Nanobody variants against a bacterial family 3 solute-binding protein

The target was a family 3 extracellular solute-binding protein from Chitinibacteraceae bacteria.

Target sequence: MRKARGWLLNLVLTALMLVHSAAGAATHSAPNQVLIGAEDDWYPYSGRIDGVARGMAEDIVQAAFAAVGVQAQFVSLPYARCIRMVRAGELVGCFDTSRTALNEADYLWPQHPLFNSRALIFARASRTTVRHDLGVADLIGKRVAITNGYEYGTEFDSNQDIRKEVTSQSIMGLRMLLLGRVDYALAFEKVAQSLLRTNPEELGGKVEPVGLAAETSLYCVFSRSHPDSVFFLQKFNDGMSRIIASGEYKTIEARWK

Starting nanobody, numbered sequentially along the chain: QVQLQESGGGLVQAGGSLRLSCTTSGFTSSLKTMSWFRQAPGEEREFVGAIHIVFDMTDYADSVKGRFTISRDNAKNTFYLQMNSLKTEDTAVYYCAAARFILSGPYRPEYFDYWGQGTQVTVSS

The two are predicted to dock like this:
């Protein structure tokens, strides 16, 4: 037995050992739950409301995963921290990420965005007529408040002649504007509208949109180095296609209009 | 390297309670998920419960929900498994395991980078 079988049987045993390694793929243990990072201060798109992650992004992501049998759970955290964890491979995914030339290589991108949004340029309100058609070029040499880690489109983000003043929250940028610490502040349209509605004494009538920095598409992005990323990216793509085709996506969008 | 050491196993009567400890040492700042697994003789390792270290969120196997609780003491670099209302089917070697990722359920043993040696829990009727 030990001495007469060194030639053809060795190839078969080697092949079986390689098949044994590949057979370790545990399709029965495929993940059916996913923990996704949710930006905590970007209502109505995403936010922490009474300790719970809520918003249009959460509803879309949850519906997309549910359509393919995956239960999405959310952890609310600051956007800059969320994308740092995703880039490091610690967290499988985050959402509310704009695709720009500067960050395209950082993530695995789904086929479909969650939604589109507009990054508006805000100034202190003025009784004199001001332009309401400012663009990125009009910000050159100006002090402009931005939120830490936010993407404002390739044109704004790549411009080194704009004095970008980084804040922790969109409302802080508007406050810096009121205090005269910046000339302009960027805020996303629906987020700014929500901040004005919920802070009428502090902000009402005191800031106004004067232009557009970018129109962007916002994505649920996945880590390049997390072990579950490719699986959940594929599930998410299938799920988004299903909710778009069924009309569920439009129902969610209408709910958050 | 990260090292994990379990303790607190032993013999307990059905209906009783036991608390397991998992002490961590080494480069522990990289750890994102701590988990308890168990293995009965002749069976594969079974997920018991997990804690996501950054977010303090816990998840449990259905067979132990409501009976087992994971907690931690950061000052002692120790994680605990409090086991209440023990049943004979809870008899197993219990392992703590750690991963560098915030993992999803079902929790796969192959994604856990570090394992303890195990501690025996025996539940007598």
């Amino acid at each position: 037995m030990r001495k007469a079988r060194g030639w053809l049987l060795n190839l078969v045993l080697t092949a079986l050992m390689l098949v044994h390694s590949a057979a370790g793929a545990a399709t029965h243990s495929a993940p059916n739950q996913v923990l996704i990072g949710a930006e905590d201060d970007w209502y109505p798109y995403s936010g922490r409301i009474d300790g719970v992650a809520r918003g249009m992004a959460e509803d879309i992501v949850q519906a997309a995963f549910a359509a393919v049998g995956v239960q999405a759970q959310f952890v609310s955290l600051p956007y800059a921290r969320c994308i740092r964890m995703v880039r490091a491979g610690e967290l499988v995914g985050c959402f509310d990420t704009s695709r720009t030339a500067l960050n395209e290589a950082d993530y695995l991108w789904p086929q479909h965005p969650l939604f589109n949004s507009r990054a508006l340029i805000f100034a202190r309100a003025s009784r004199t007529t001001v332009r309401h058609d400012l663009g990125v070029a009009d910000l050159i040499g100006k002090r402009v408040a931005i939120t830490n880690g936010y993407e404002y489109g390739t044109e704004f983000d790549s411009n080194q002649d704009i004095r970008k003043e980084v804040t922790s929250q969109s409302i802080m940028g508007l406050r810096m504007l009121l205090l005269g610490r910046v000339d302009y502040a960027l805020a996303f349209e629906k987020v700014a509208q929500s901040l004005l509605r919920t802070n009428p004494e502090e902000l009402g009538g005191k800031v106004e949109p004067v232009g557009l920095a970018a129109e962007t598409s916002l994505y649920c992005v996945f880590s390049r180095s997390h072990p579950d990323s490719v699986f959940f990216l594929q599930k998410f793509n299938d799920g988004m296609s299903r909710i778009i085709a069924s009309g569920e996506y439009k129902t969610i969008e209408a709910r958050w209009k | 390297q990260v090292q994990l050491q379990e303790s607190g196993g032993g013999l307990v009567q059905a209906g009783g309670s036991l608390r397991l400890s998992c002490t961590t040492s080494g480069f522990t700042s990289s750890l994102k998920t701590m988990s308890w697994f168990r293995q009965a003789p002749g069976e594969e390792r079974e997920f018991v419960g997990a804690i996501h270290i950054v977010f303090d969120m816990t998840d449990y196997a259905d067979s132990v929900k409501g009976r087992f609780t994971i907690s931690r003491d950061n000052a002692k670099n120790t994680f605990y498994l409090q086991m209440n209302s023990l049943k004979t089917e809870d008899t197993a070697v219990y392992y703590c395991a750690a991963a560098r990722f915030i993992l999803s359920g079902p929790y796969r043993p192959e994604y856990f980078d570090y394992w303890g040696q195990g501690t025996q829990v025996t539940v007598s009727s």

Every structure and outcome described here was computed, and none rests on a binding measurement.

Round 1 tried P106I in CDR3, and predicted affinity increased over the starting design. The proline had rested against target Pro31. In a shifted pose, isoleucine lay against target Asp228, Phe231 and Phe232, and binder Tyr111 gained a hydrogen bond to that same aspartate. The gain may have come from covering the two aromatic rings, or from freeing the loop of proline's rigid backbone. This variant became the incumbent.

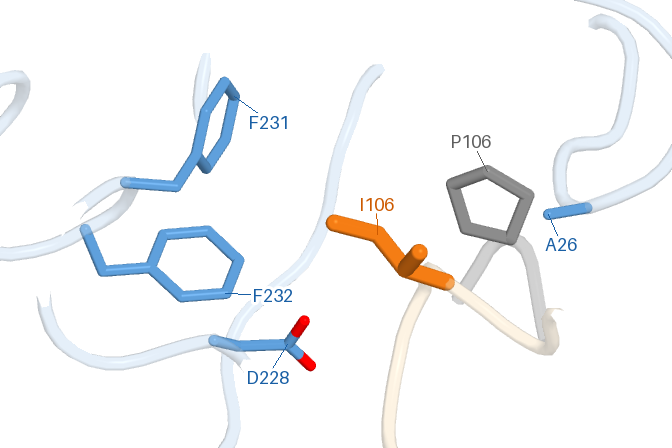
P106I with target Ala26, Asp228, Phe231 and Phe232, the old binder laid onto the new pose, showing the old side chain in gray, the new one in orange and target residues in blue. These views use one predicted model apiece and draw its polar contacts as dashes; the description keeps to bonds found in a majority of the models.

In round 2, the CDR2 replacement H52I was predicted to stabilize the complex. Histidine had made no consistent contact, whereas isoleucine just reached target Leu35. The pose adjusted, and binder Tyr111 now also packed against target Asp228. An aliphatic side chain is a reasonable neighbor for leucine, but with so light a contact the benefit may have been partly indirect. The incumbent now carried H52I/P106I.

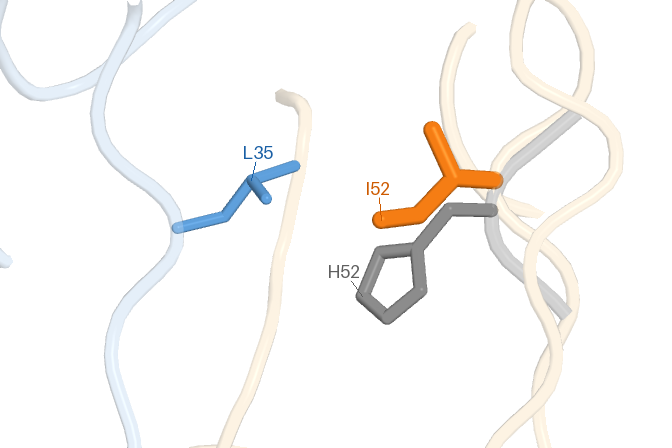
H52I beside target Leu35.

Round 3 combined M57K/S104W/I106H, and predicted affinity decreased. Lysine kept methionine's contact with target Leu35, though it brought a charge to a hydrophobic spot. Binder Ser104 had hydrogen bonded to the backbone of that leucine, while tryptophan bonded to target Gln33 and leaned on Leu35 and Gln73. Binder Ile106, by then touching target Pro31, Asp228 and Phe232, gave way to a histidine that kept only Pro31. The shifted pose also separated binder Phe55 from target Leu35 and broke a hydrogen bond from binder Asp59 to target Gln33. No single replacement could be blamed, and none was kept.

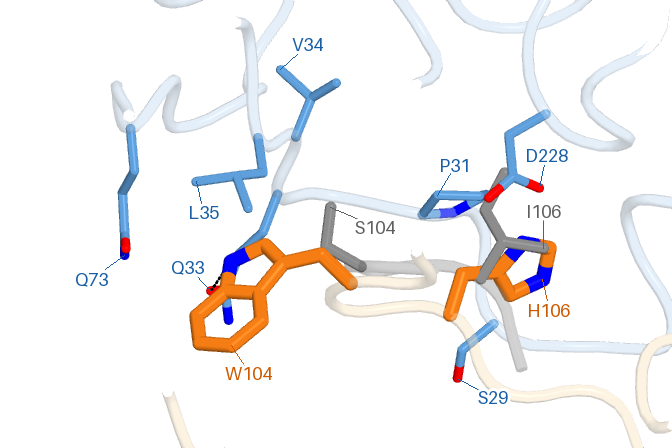
I106H and S104W with target Ser29, Pro31, Gln33, Val34, Leu35, Gln73 and Asp228.

With G105A in round 4, predicted affinity decreased sharply. Gly105 in the binder's CDR3 had only grazed target Pro31 and Gln33, yet adding a methyl group left the nanobody without a reliable placement. Such faint contacts did not explain the loss. The loop may have needed backbone angles that glycine adopts easily, or may have passed too close to the target to admit a side chain.

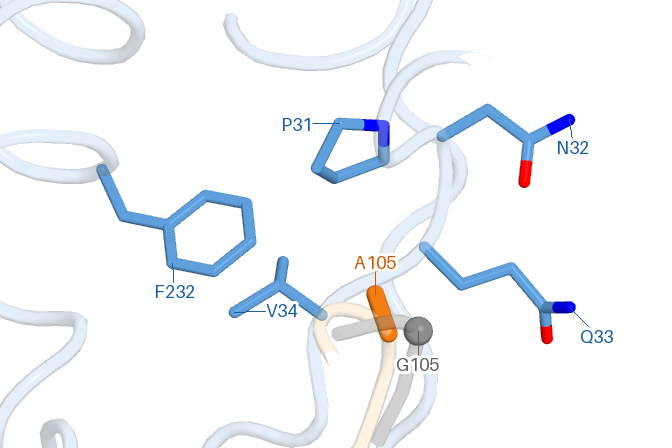
G105A with target Pro31, Asn32, Gln33, Val34 and Phe232.

Round 5 put G105E at the same position and was predicted to destabilize the complex severely. Again no dependable pose emerged, so there were no new contacts to interpret. Because neutral alanine had also fared badly, losing glycine seemed a likelier cause than gaining a negative charge. The incumbent kept Gly105.

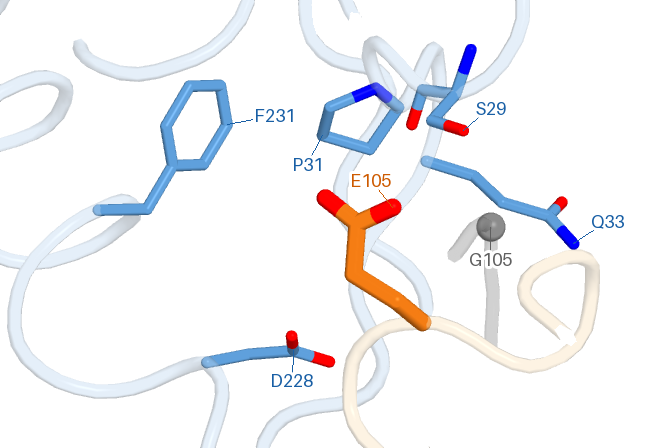
G105E laid onto the earlier design's pose, with target Ser29, Pro31, Gln33, Asp228 and Phe231.

Round 6, I52V/L103F/Y111Q, brought a large decrease in predicted affinity. In the incumbent, Ile52 had brushed target Leu35, and binder Leu103 had skimmed target His226, Pro227 and Asp228. Binder Tyr111 had done more, packing against target Pro227 and Asp228 and hydrogen bonding to the latter. Glutamine can form hydrogen bonds but has no ring to lay against a proline, which made Y111Q a natural suspect. The variant could not be placed with confidence, however, and the three effects were not separable.

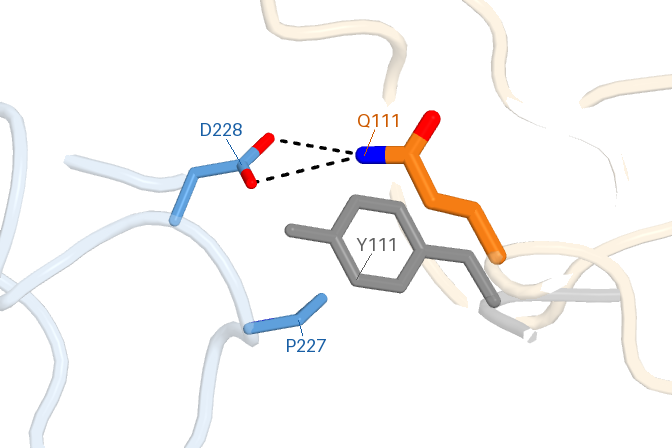
Y111Q with target Pro227 and Asp228.

K32R, a CDR1 replacement tried in round 7, left predicted affinity essentially unchanged. Lysine had lain against target Glu90 and formed a salt bridge with it, and arginine did both despite some movement of the pose. Either positive side chain appeared to serve, and the incumbent retained Lys32.

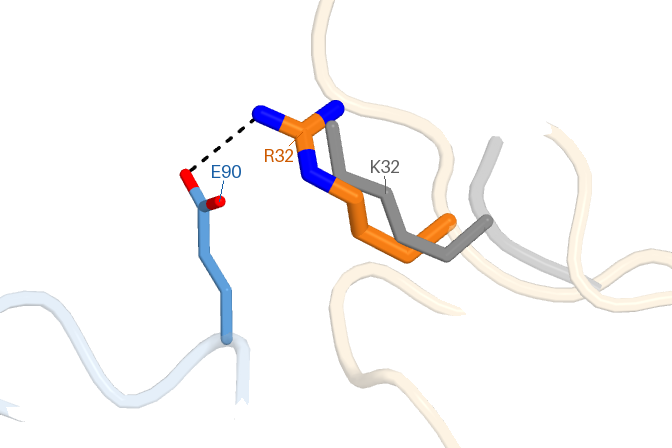
K32R opposite target Glu90.

In round 8, F101G/G105L/R108Y was predicted to destabilize the complex greatly. Binder Phe101 had covered target His226 and Pro227, and glycine in its place held no lasting contact. The nanobody took up a different pose, with its Leu105 on target Gly205 and its Tyr108, replacing an unengaged arginine, on target Pro200. Removing an aromatic contact and the sensitive glycine together plausibly undermined the original arrangement, and the variant was dropped.

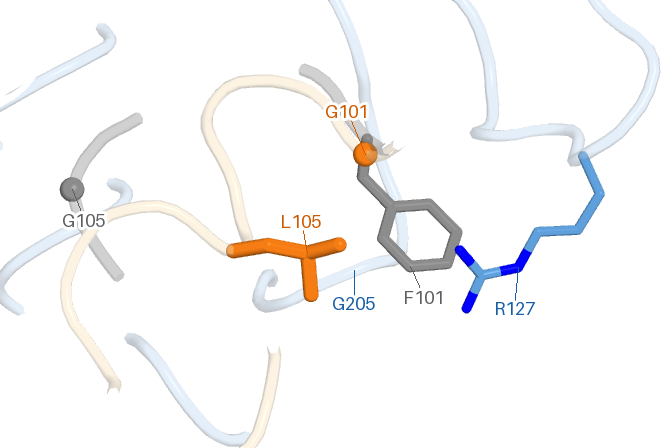
F101G and G105L with target Arg127 and Gly205, the old binder laid onto the new pose.

Round 9 tested F101V alone, and predicted affinity decreased steeply. Valine still reached target Pro227 but no longer His226. As the pose moved, binder Lys32 lost its salt bridge to target Glu90, and binder Tyr111 stopped packing against target Asp228. Hydrophobicity alone was apparently insufficient here: a broad ring could span both target residues, while a short, branched side chain could not.

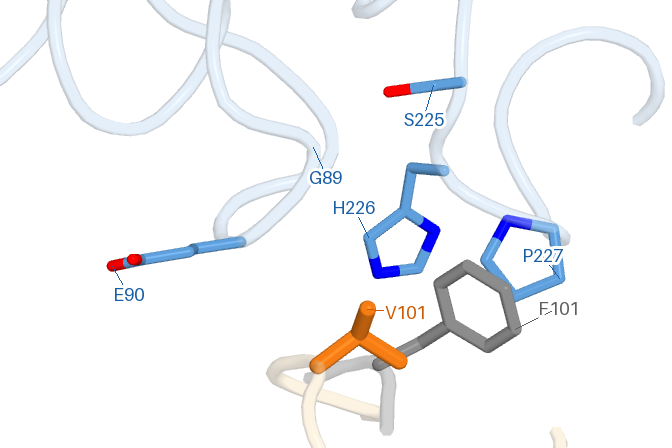
F101V with target Gly89, Glu90, Ser225, His226 and Pro227.

Round 10 introduced F101Y/L103F/I106S, and predicted affinity increased. Tyrosine preserved the ring contact with target His226 and Pro227, and binder Phe103 packed against the same pair, which leucine had only skimmed. Serine at 106 kept target Pro31 but gave up Asp228 and Phe232. In the shifted pose, binder Ser104 gained packing with target Val34 and exchanged its hydrogen bond to the target Leu35 backbone for one to Gln73. The bond between binder Asp59 and target Gln33 disappeared.

A second ring on the histidine and proline was an appealing explanation, but no replacement was isolated, and L103F had also been part of the unfavorable round 6. The result did show that position 106 could do without a large hydrophobic residue in this setting. All three replacements joined H52I in the new incumbent.

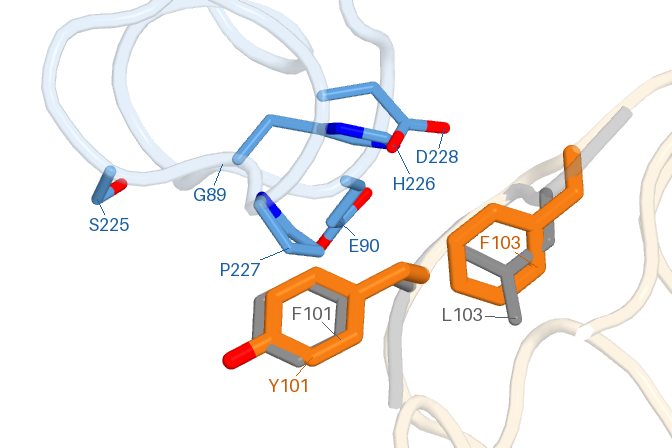
F101Y and L103F with target Gly89, Glu90, Ser225, His226, Pro227 and Asp228.

In round 11, V54D in CDR2 was predicted to destabilize the complex strongly. Valine had sat at the edge of target Arg81 and Met85. Aspartate might have been expected to pair with the arginine, but the nanobody adopted another pose, where the new side chain made only glancing contact with target His28 and Gln33. One possible reason was the cost of partly burying a charge beside the hydrophobic patch under binder Phe55.

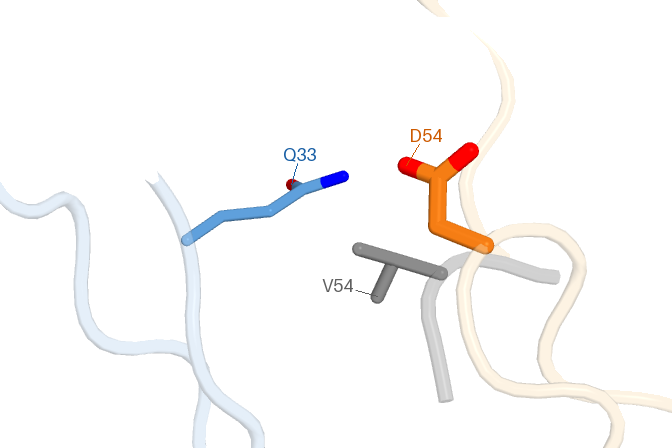
V54D with target Gln33, the old binder laid onto the new pose.

Round 12 made the replacements I102V/S104T/P109A, and predicted affinity decreased markedly. Binder Ile102 had packed against target Glu90 and Leu91, with its backbone hydrogen bonded to the backbone of Glu90 and to target His226. Binder Ser104 had fitted against target Val34 and Leu35 while bonding to Gln73, and binder Pro109 had scarcely met target His28. The variant gave no trustworthy pose. These modest changes may have disturbed a closely fitted loop, though their separate costs remained unknown.

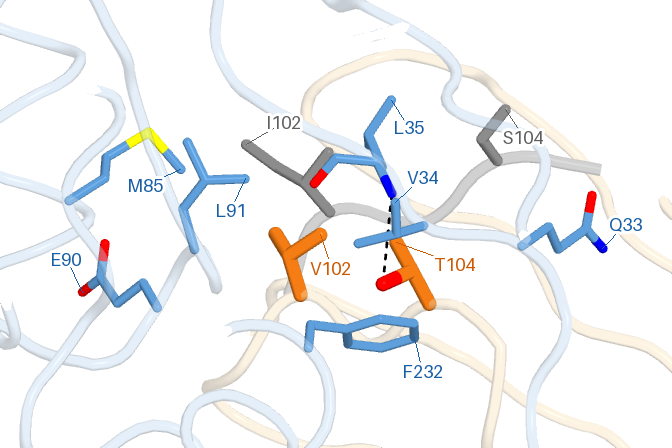
I102V and S104T with target Gln33, Val34, Leu35, Met85, Glu90, Leu91 and Phe232.

G105M, in round 13, caused a large decrease in predicted affinity. Methionine packed against target Gln33, which glycine had only brushed, but the pose shifted and binder Tyr111 lost both its hydrogen bond and its packing with target Asp228. Making room for a side chain seemed to cost more elsewhere than it earned locally, consistent with the alanine and glutamate results.

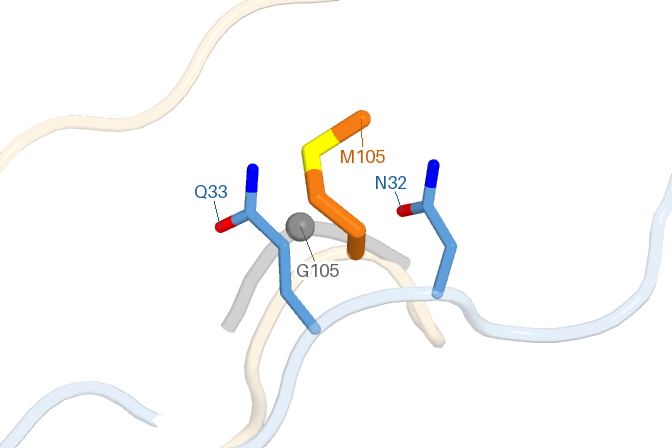
G105M beside target Asn32 and Gln33.

Round 14 tried R100N in CDR3, which was predicted to destabilize the complex severely. The arginine had made only marginal contact with target Glu90, and the asparagine variant could not be positioned reliably. Direct contacts did not account for this. The arginine may have supported the loop's shape or supplied a favorable charge near the glutamate.

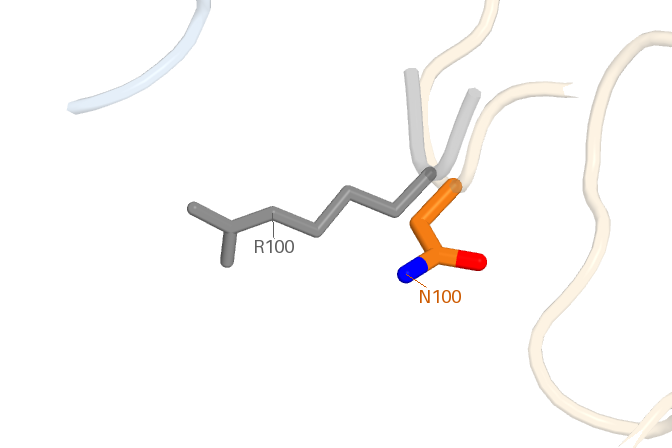
R100N, with no target residue near enough to be drawn.

With F55L/S104G/Y111W in round 15, predicted affinity decreased greatly. Binder Phe55 had spread across target Leu35, Val75, Leu77 and Met85, whereas leucine reached only Val75. Glycine at 104 lost the hydrogen bond to target Gln73 and merely skirted target Gln33, Val34 and Leu35. Tryptophan stayed on target Pro227 but lacked tyrosine's hydroxyl and its contacts with Asp228, while binder Phe103 came off Pro227. A new backbone hydrogen bond from binder Val54 to target Arg81 and packing of binder Met57 against target Val75 did not compensate.

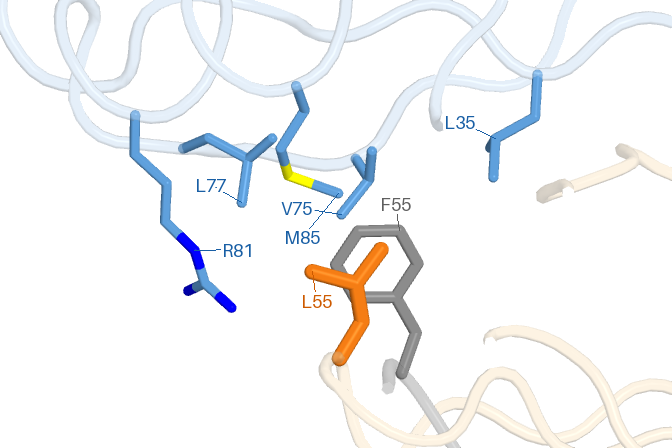
F55L in the triple variant, with target Leu35, Val75, Leu77, Arg81 and Met85.

Round 16 isolated F55L, and it was predicted to destabilize the complex strongly by itself. Leucine again held only target Val75, losing Leu35, Leu77 and Met85, and binder Tyr111 no longer packed against target Asp228. This hydrophobic patch was probably too wide for leucine to cover as the phenyl ring had. F55L could therefore have accounted for the previous result, leaving the effects of S104G and Y111W unsettled.

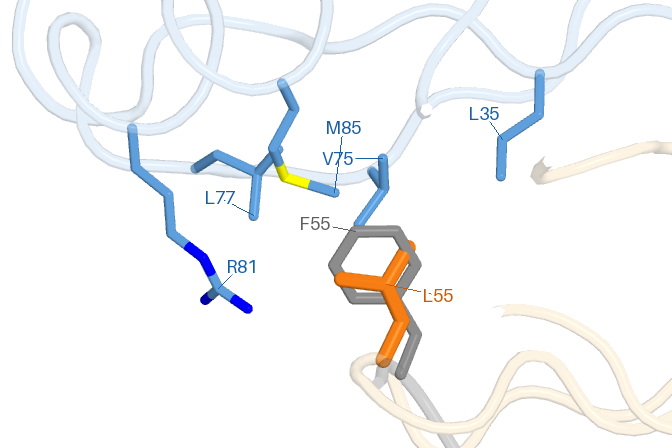
F55L alone, with target Leu35, Val75, Leu77, Arg81 and Met85.

The best design overall was the incumbent from round 10, which differed from the start by H52I/F101Y/L103F/P106S. Its predicted affinity was far higher than the starting design's, and its interface was modelled with confidence.

Final sequence: QVQLQESGGGLVQAGGSLRLSCTTSGFTSSLKTMSWFRQAPGEEREFVGAIIIVFDMTDYADSVKGRFTISRDNAKNTFYLQMNSLKTEDTAVYYCAAARYIFSGSYRPEYFDYWGQGTQVTVSS

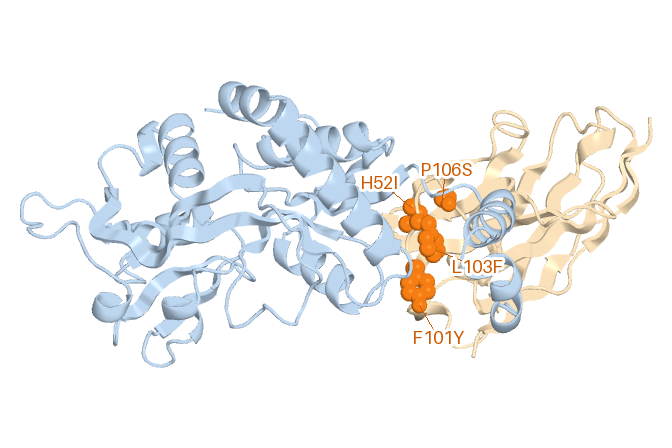
The whole final complex, with the target in pale blue, the binder in pale orange and side chains that differ from the start as orange spheres.

Taken together, the predictions favored aromatic rings on two target surfaces. Binder Phe55 covered the hydrophobic patch of target Leu35, Val75, Leu77 and Met85, with nonpolar neighbors at binder positions 52, 54 and 57. Rings at binder positions 101 and 103 lay on target His226 and Pro227, and binder Tyr111 added packing and a hydrogen bond at target Asp228. Target Glu90 was met by the backbone and side chain of binder Ile102 and by lysine or arginine at binder position 32. Serine fitted at binder positions 104 and 106, though neither was shown to be essential. On the binder, the predictions argued against replacing Gly105, trading the rings at 55 or 101 for smaller aliphatic groups, placing aspartate at 54, or exchanging Arg100 for asparagine, even though several of those positions made hardly any contact with the target.